User: The target is a rubrerythrin diiron-binding domain-containing protein from an Aerophobetes bacterium.

Target sequence: MTEKEKLLLALKSALDLEEDFIVKLVPIYQSLVRFSELSEKEKKYVENILSIMESDSVEHKRIVESLIKKIKMEEKDGYQEDAL

Starting antibody Fv, numbered sequentially along each chain: VH: DVQLQESGPSLVKPSQTLSLTCSVTGDSISNDQWSWIRKFPGNRLEYMGFVRYSGFTYYNPSLKSRISITRDTSKNQYYLDLNSVTTEDTATYYCANTDNGYWGQGTLVTVSA VL: DIVLTQSPATLSVTPGNSVSLSCRASQSVIPFLHWYQQKSHESPRLLIKYEDFLESGIPSRFSGSGSGTDFTLSINSVETEDFGMYFCQQDRGRNYTFGGGTKLEIK

Structure prediction before any mutation:
């Protein structure tokens, strides 16, 4: 594998982590809050925090996707010898 | 050069466990990600799962209750166990490192009474 | 699961002509789309990584392109050794999937 390909795989791993948080963890915590014995005020407070954390992860995913595109579009011969 | 070689039985009876070994030379299985892939009659390929350098495994959900992928780094080998096979598990089985494009030659396993 | 749909299922071509093979993904996989060739009684051979990175040792008559969910493998001036099966494969999702394949055969 080239260095560019190794970086693409590492960034894909970062995408996987953000997706796991959004798809798996947030719904679990939302359910725990919904069926908890917390007051309605406390439930709304925690649900708002979870919403903020989810939005941050969505934005992190967009940033990583943008980095993947930039790295992919970089000249493959960035490791090419100068012909001078 | 990196070489992968599948070994194991070519015939397995229904309800038994299919067990295959991949022997790797020219690279250490303590690095990268090492996979099992199968090709059914009719040229359909199915990714079965992998084991990573860290020991982390991932399995295709359609196989998750039946599949196990393990390794022995001292032998530089990794393994496929597929439980409770049926005739629908008849396929050519490949071990592979797909990130680097390394594939074994494949081994045909027939599941038949 | 991300479904990859390849078309056509079979493509007949006279050697020397150029062809294009299509792979459509059920959702975006960019750039995590790869192309394989498999000849009879052989293992799959990686041709193209990440849409359009030509693998070392693969002839330059092979090229890849794609946008969003639509991907193309092109073979300029098909040679007799090029006949066989071609598969696209994605590893963007956790469950890696293959397309159903396109058989390239002599006309």
């Amino acid at each position: 594998m080239t260095e560019k390909e190794k970086l693409l795989l590492a960034l894909k791993s970062a995408l996987d982590l953000e997706e796991d948080f959004i798809v798996k963890l947030v719904p679990i915590y939302q359910s725990l809050v919904r069926f908890s014995e917390l007051s309605e005020k406390e439930k709304k407070y925690v649900e708002n925090i979870l919403s903020i954390m989810e939005s941050d992860s969505v934005e992190h995913k967009r940033i990583v996707e943008s980095l993947i595109k930039k790295i992919k579009m970089e000249e493959k011969d960035g490791y090419q010898e100068d012909a001078l | 050069d990196v070489q992968l070689q599948e070994s194991g039985p070519s015939l397995v009876k229904p309800s038994q466990t299919l067990s295959l070994t991949c022997s790797v030379t020219g690279d250490s299985i303590s690095n990268d990600q090492w996979s099992w892939i199968r090709k059914f009659p009719g040229n359909r390929l199915e990714y079965m799962g992998f084991v990573r350098y860290s020991g982390f495994t991932y399995y295709n959900p359609s196989l998750k209750s039946r599949i196990s992928i393990t390794r022995d780094t001292s032998k530089n080998q990794y393994y496929l166990d597929l439980n409770s096979v049926t005739t629908e598990d008849t396929a050519t089985y490949y071990c592979a490192n797909t990130d680097n494009g390394y594939w074994g030659q494949g081994t045909l396993v027939t599941v038949s009474a | 699961d991300i479904v990859l749909t390849q078309s056509p299922a079979t493509l007949s071509v006279t050697p020397g002509n150029s062809v294009s093979l299509s792979c459509r993904a059920s959702q975006s996989v960019i750039p995590f789309l790869h192309w394989y060739q498999q000849k009879s009684h052989e293992s799959p051979r990686l041709l193209i990584k990440y849409e359009d990175f030509l693998e070392s040792g693969i002839p330059s008559r092979f090229s890849g392109s794609g946008s969003g969910t639509d991907f193309t493998l092109s073979i300029n001036s098909v040679e007799t050794e090029d006949f066989g099966m071609y598969f696209c494969q994605q590893d963007r999702g956790r469950n890696y999937t293959f397309g159903g394949g396109t058989k390239l055969e002599i006309k």

Model: All structures and outcomes here are computed predictions, untested by experiment.

User: Light E51 in CDR-L2 forms a salt bridge with target K72. Might light E51R be expected to bind more poorly?

Model: Yes, far poorer binding is expected. No reliable pose emerges, but arginine probably repels the lysine that glutamate attracts.

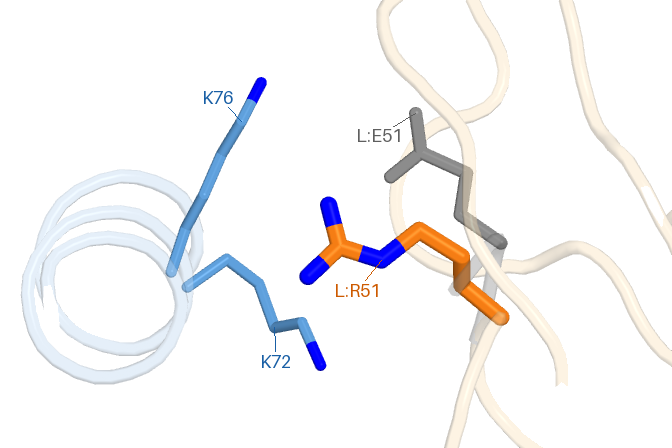
Light E51R near target K72 and K76, with the old side chain gray, the new one orange and target residues blue. Here and below, any dashes link polar atoms that lie close in one sampled model; the description keeps to bonds found in a majority of the models.

User: Light R92 in CDR-L3 touches target L15, pairs with E19 and E65, and lies near K61. How does light R92K stack up against the baseline?

Model: Roughly level in predicted binding. Lysine only grazes target E65, and the pose shifts. New contacts, including a bridge from heavy R52 to target D20, may offset the losses.

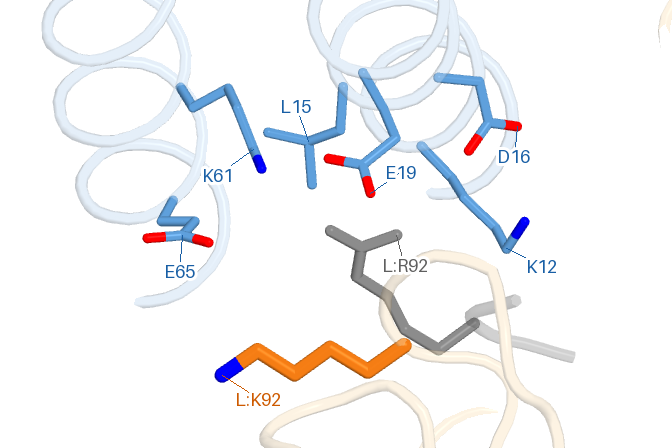
Light R92K amid target L15, E19, K61 and E65.

User: Light R94 in CDR-L3 touches target D16 and bridges to D20, near K24. Would light R94K be worth keeping?

Model: Not especially; predicted binding barely changes. Lysine retains the bridge to target D20, so either positive side chain seems to serve.

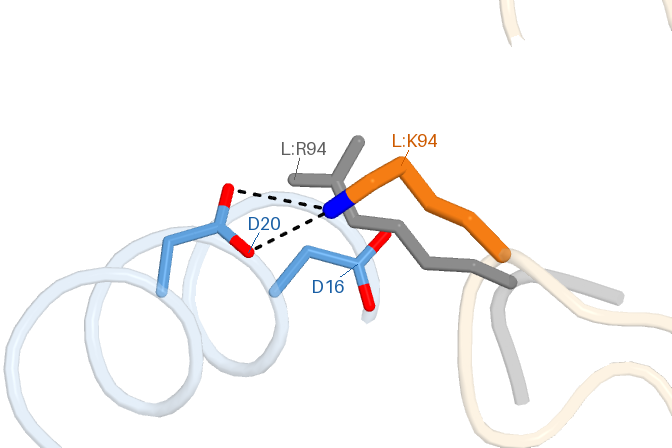
Light R94K beside target D16 and D20.

User: Light R92Y replaces the arginine pairing with target E19 and E65. Might it weaken binding?

Model: No; binding should be similar. Tyrosine hydrogen-bonds to target E65. The pose again shifts, bringing heavy R52 and F56 onto target D20, perhaps in compensation.

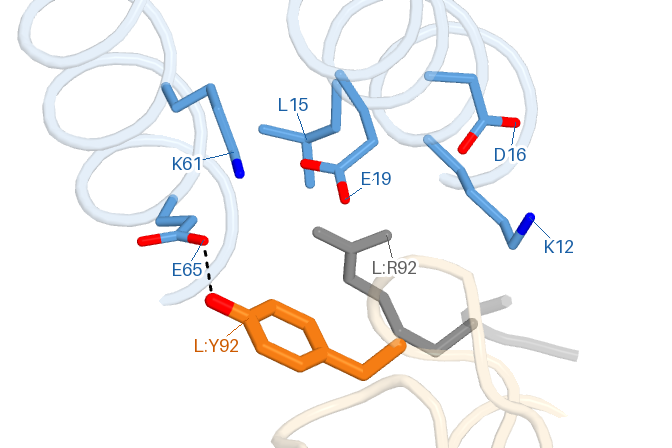
Light R92Y amid target L15, E19, K61 and E65.

User: Light P31 in CDR-L1 rests against target I68 and K72. How does light P31V compare with the baseline?

Model: Ahead in predicted binding, so it becomes the baseline. Valine keeps both contacts, while light I30 reaches target E65 and light F53 reaches target L8. Removing proline's backbone constraint may help the loop settle.

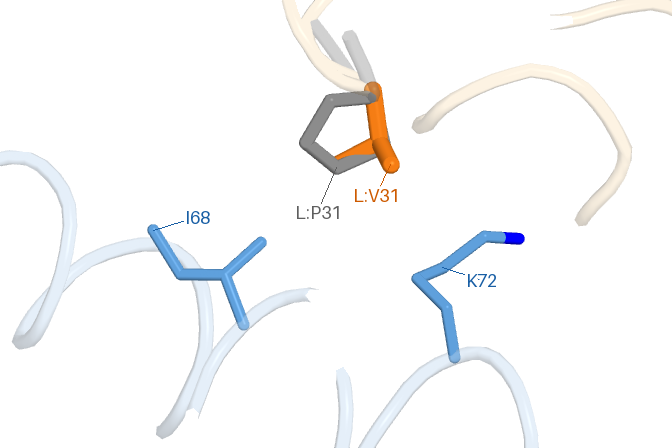
Light P31V beside target I68 and K72.

User: Light V31 now lies against target I68 and K72. Would light V31A be worth adopting?

Model: Not especially; modelled binding hardly moves, and valine stays. Alanine keeps only target K72, suggesting that the earlier gain owes more to removing proline than to valine's bulk.

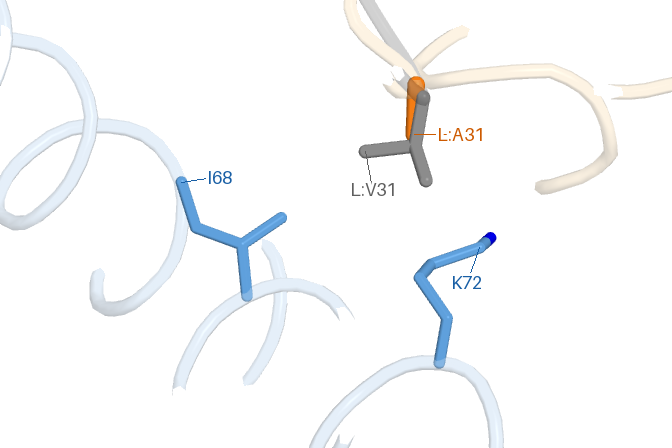
Light V31A beside target I68 and K72.

User: Heavy D99 in CDR-H3 touches target L9. In CDR-L2, light Y50 contacts target E5, L8 and K72, and light D52 pairs with that lysine. Might heavy D99F with light Y50H/D52E bind more poorly?

Model: Yes, much poorer binding is expected. Without a trustworthy pose, contacts cannot explain it, and no single change can be blamed.

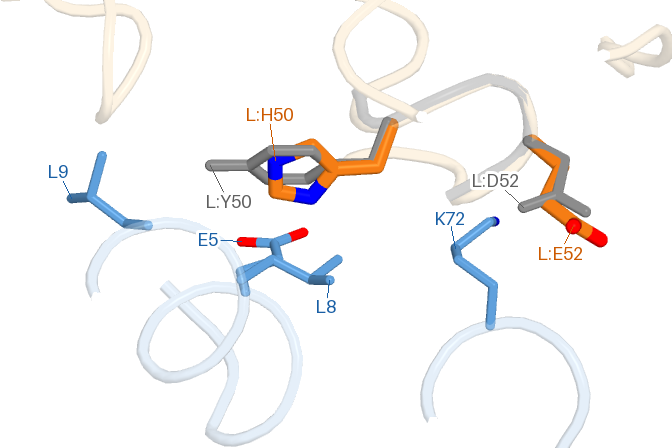
Light Y50H/D52E laid onto the baseline pose, with target E5, L8, L9 and K72.

User: How does heavy D99W alone, at that contact with target L9, measure up?

Model: About level in the predictions. Tryptophan covers target M1 as well as L9, but extra hydrophobic bulk here apparently adds little.

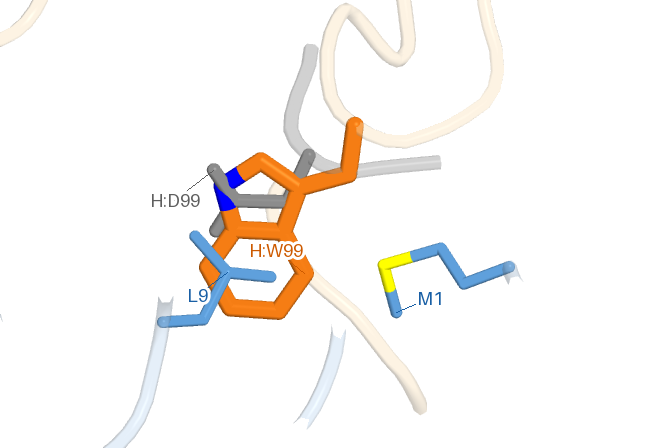
Heavy D99W beside target M1 and L9.

User: Light G93 in CDR-L3 makes a backbone hydrogen bond to target K12. Is light G93S worth keeping?

Model: Not especially; computed binding is much the same. Serine has no lasting target contact, though gains elsewhere, such as light F32 against target L8, may compensate.

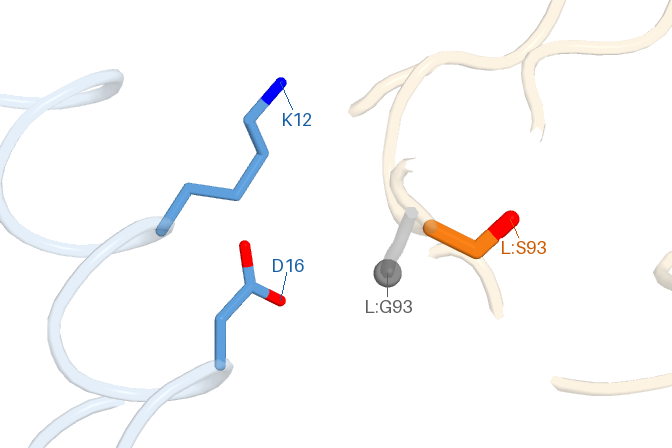
Light G93S near target K12 and D16.

User: Light F53 in CDR-L2 lies across target K4, E5, L8 and K72. Might light F53Q bind less well?

Model: No; similar binding is expected. Glutamine hydrogen-bonds to target E5 and still touches K72, while light K49 gains a bridge to target E5. These polar contacts plausibly replace the lost packing.

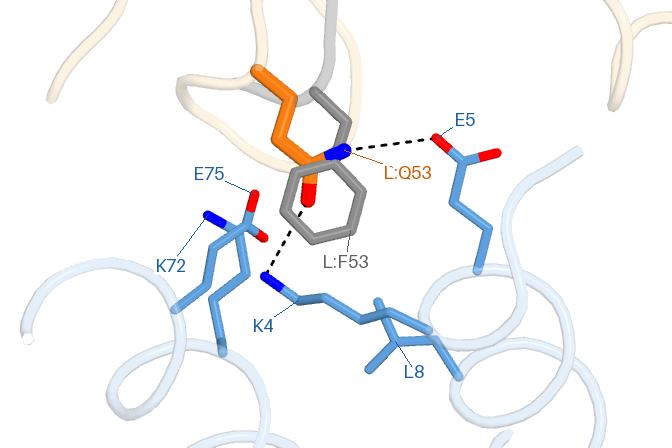
Light F53Q among target K4, E5, L8, K72 and E75.

User: Light E55 in CDR-L2 sits near target E5, another negative charge. Where does light E55R stand against the baseline?

Model: Roughly level in predicted binding, despite a new salt bridge to target E5. The cost of confining a long, charged side chain may cancel the benefit.

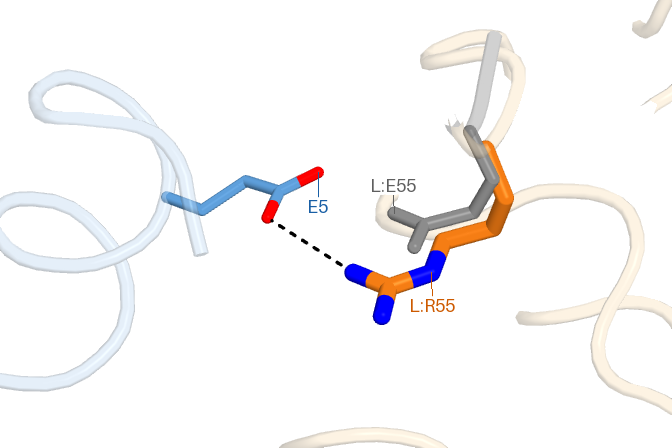
Light E55R beside target E5.

User: Would light E55Q, replacing that same glutamate near target E5, be worth adopting?

Model: Yes, predicted binding improves, and it joins the baseline. Glutamine hydrogen-bonds to target E5, and light F32 gains target L15. It probably relieves repulsion while fitting more easily than arginine.

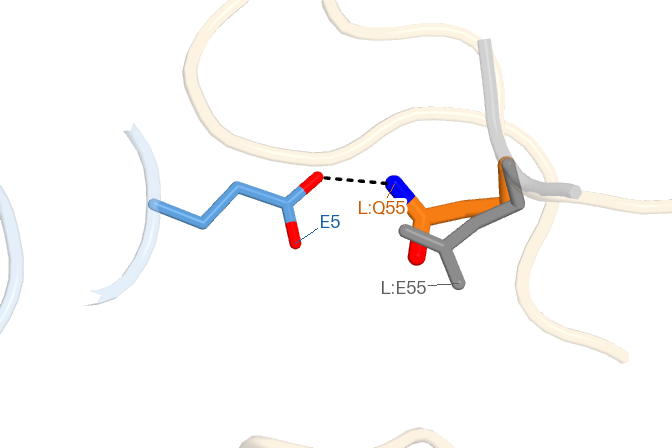
Light E55Q beside target E5.

User: Light Y50 contacts target E5, L8 and K72, light R94 pairs with target D20, and light Y96 in CDR-L3 grazes target K12. Might light Y50F/R94K/Y96W bind more poorly?

Model: Yes, far poorer binding is expected. Those contacts persist, and light F50 adds target L9. Some packing elsewhere disappears, including light D91 against target K12, but the contacts neither explain so large a drop nor single out one change.

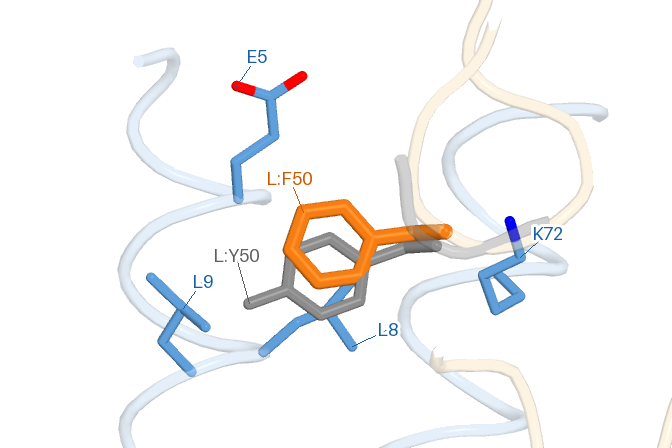
Light Y50F among target E5, L8, L9 and K72.

User: Light F53 now touches target K4, E5, L8, K72 and E75. How does light F53H stack up?

Model: Behind the baseline in predicted binding. Histidine keeps target E5 and hydrogen-bonds to K72 and E75, but loses K4 and L8. Glutamine is tolerated on an earlier baseline, so polarity alone is an unlikely cause; histidine's bonds may simply repay less of the lost packing.

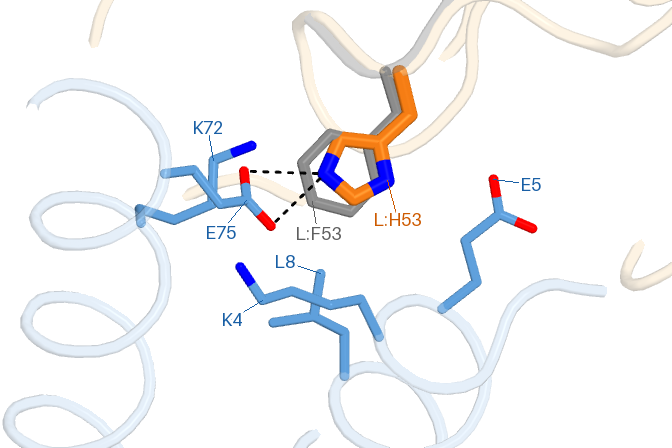
Light F53H among target K4, E5, L8, K72 and E75.

User: Light I30 in CDR-L1 leans on target E65. Is light I30L worth keeping?

Model: Not especially; predicted binding barely changes. Leucine makes the same contact, probably because its size and hydrophobicity are so similar.

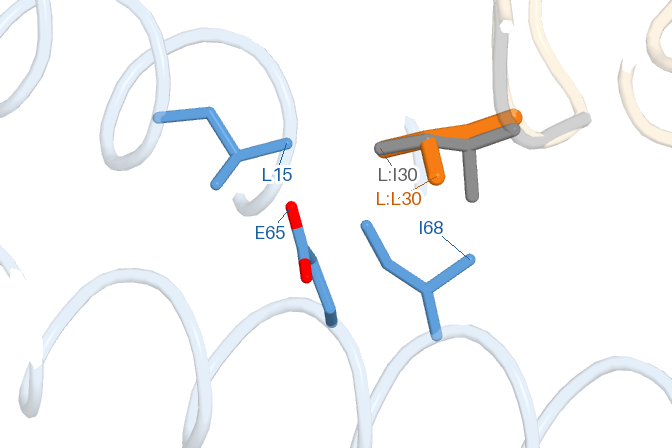
Light I30L near target L15, E65 and I68.

User: Heavy Y53 in CDR-H2 has no stable target contact, light I30 touches target E65, and light R94 pairs with target D20 near K24. Might heavy Y53Q with light I30L/R94H bind more poorly?

Model: No; it is predicted to bind better and becomes the baseline. Light H94 rests on target D16 and D20, hydrogen-bonding to the latter. Heavy Q53 makes no lasting contact, and light L30 only brushes target L15 and E65. Elsewhere, heavy R52 bridges to target D16 and light Y96 hydrogen-bonds to target K12. Histidine may suit the acidic patch without repelling target K24, but its contribution is not isolated.

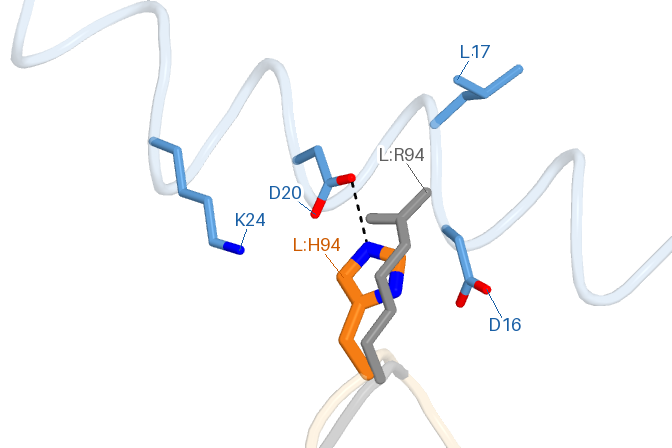
Light R94H among target D16, L17, D20 and K24.

User: Which design is best overall?

Model: The one carrying heavy Y53Q and light I30L/P31V/E55Q/R94H. It is predicted to bind far better than the start, with moderate confidence in its interface.

Its sequence: VH: DVQLQESGPSLVKPSQTLSLTCSVTGDSISNDQWSWIRKFPGNRLEYMGFVRQSGFTYYNPSLKSRISITRDTSKNQYYLDLNSVTTEDTATYYCANTDNGYWGQGTLVTVSA VL: DIVLTQSPATLSVTPGNSVSLSCRASQSVLVFLHWYQQKSHESPRLLIKYEDFLQSGIPSRFSGSGSGTDFTLSINSVETEDFGMYFCQQDRGHNYTFGGGTKLEIK

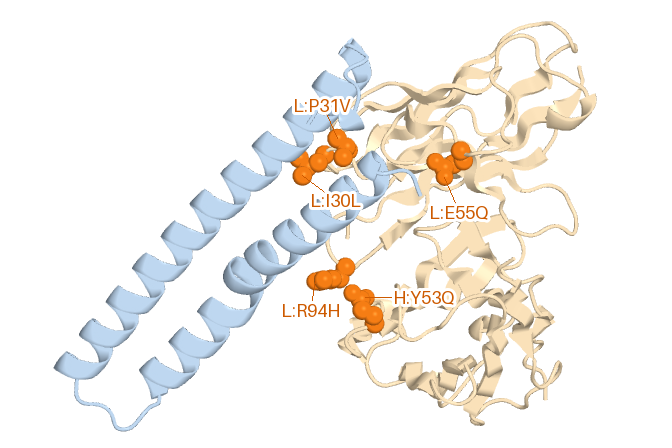
The final complex, with the target pale blue, the binder pale orange and side chains that differ from the start as orange spheres.

User: What does this target want from a binder?

Model: The predictions favor an interface carried mainly by the light chain against the target's helices. Acidic light E51 and D52 meet target K72. Aromatic light Y50 and F53 cover target E5 and L8, though glutamine can stand in for the latter ring. Neutral, polar light Q55 suits target E5 better than either charged residue tried.

Near target I68 and K72, they favor valine or alanine at light 31, beside aromatic light F32. Light D91, G93 and Y96 hydrogen-bond to target K12, while light H94 and heavy R52 engage the target's D16 and D20 patch, an arrangement supported only as part of a combined change. Light 92 accepts arginine, lysine or tyrosine.

They argue against arginine at light 51, proline at light 31 and histidine at light 53, and against both combinations that replace light Y50, although that tyrosine is never changed alone. An added salt bridge or extra packing does not by itself ensure better predicted binding.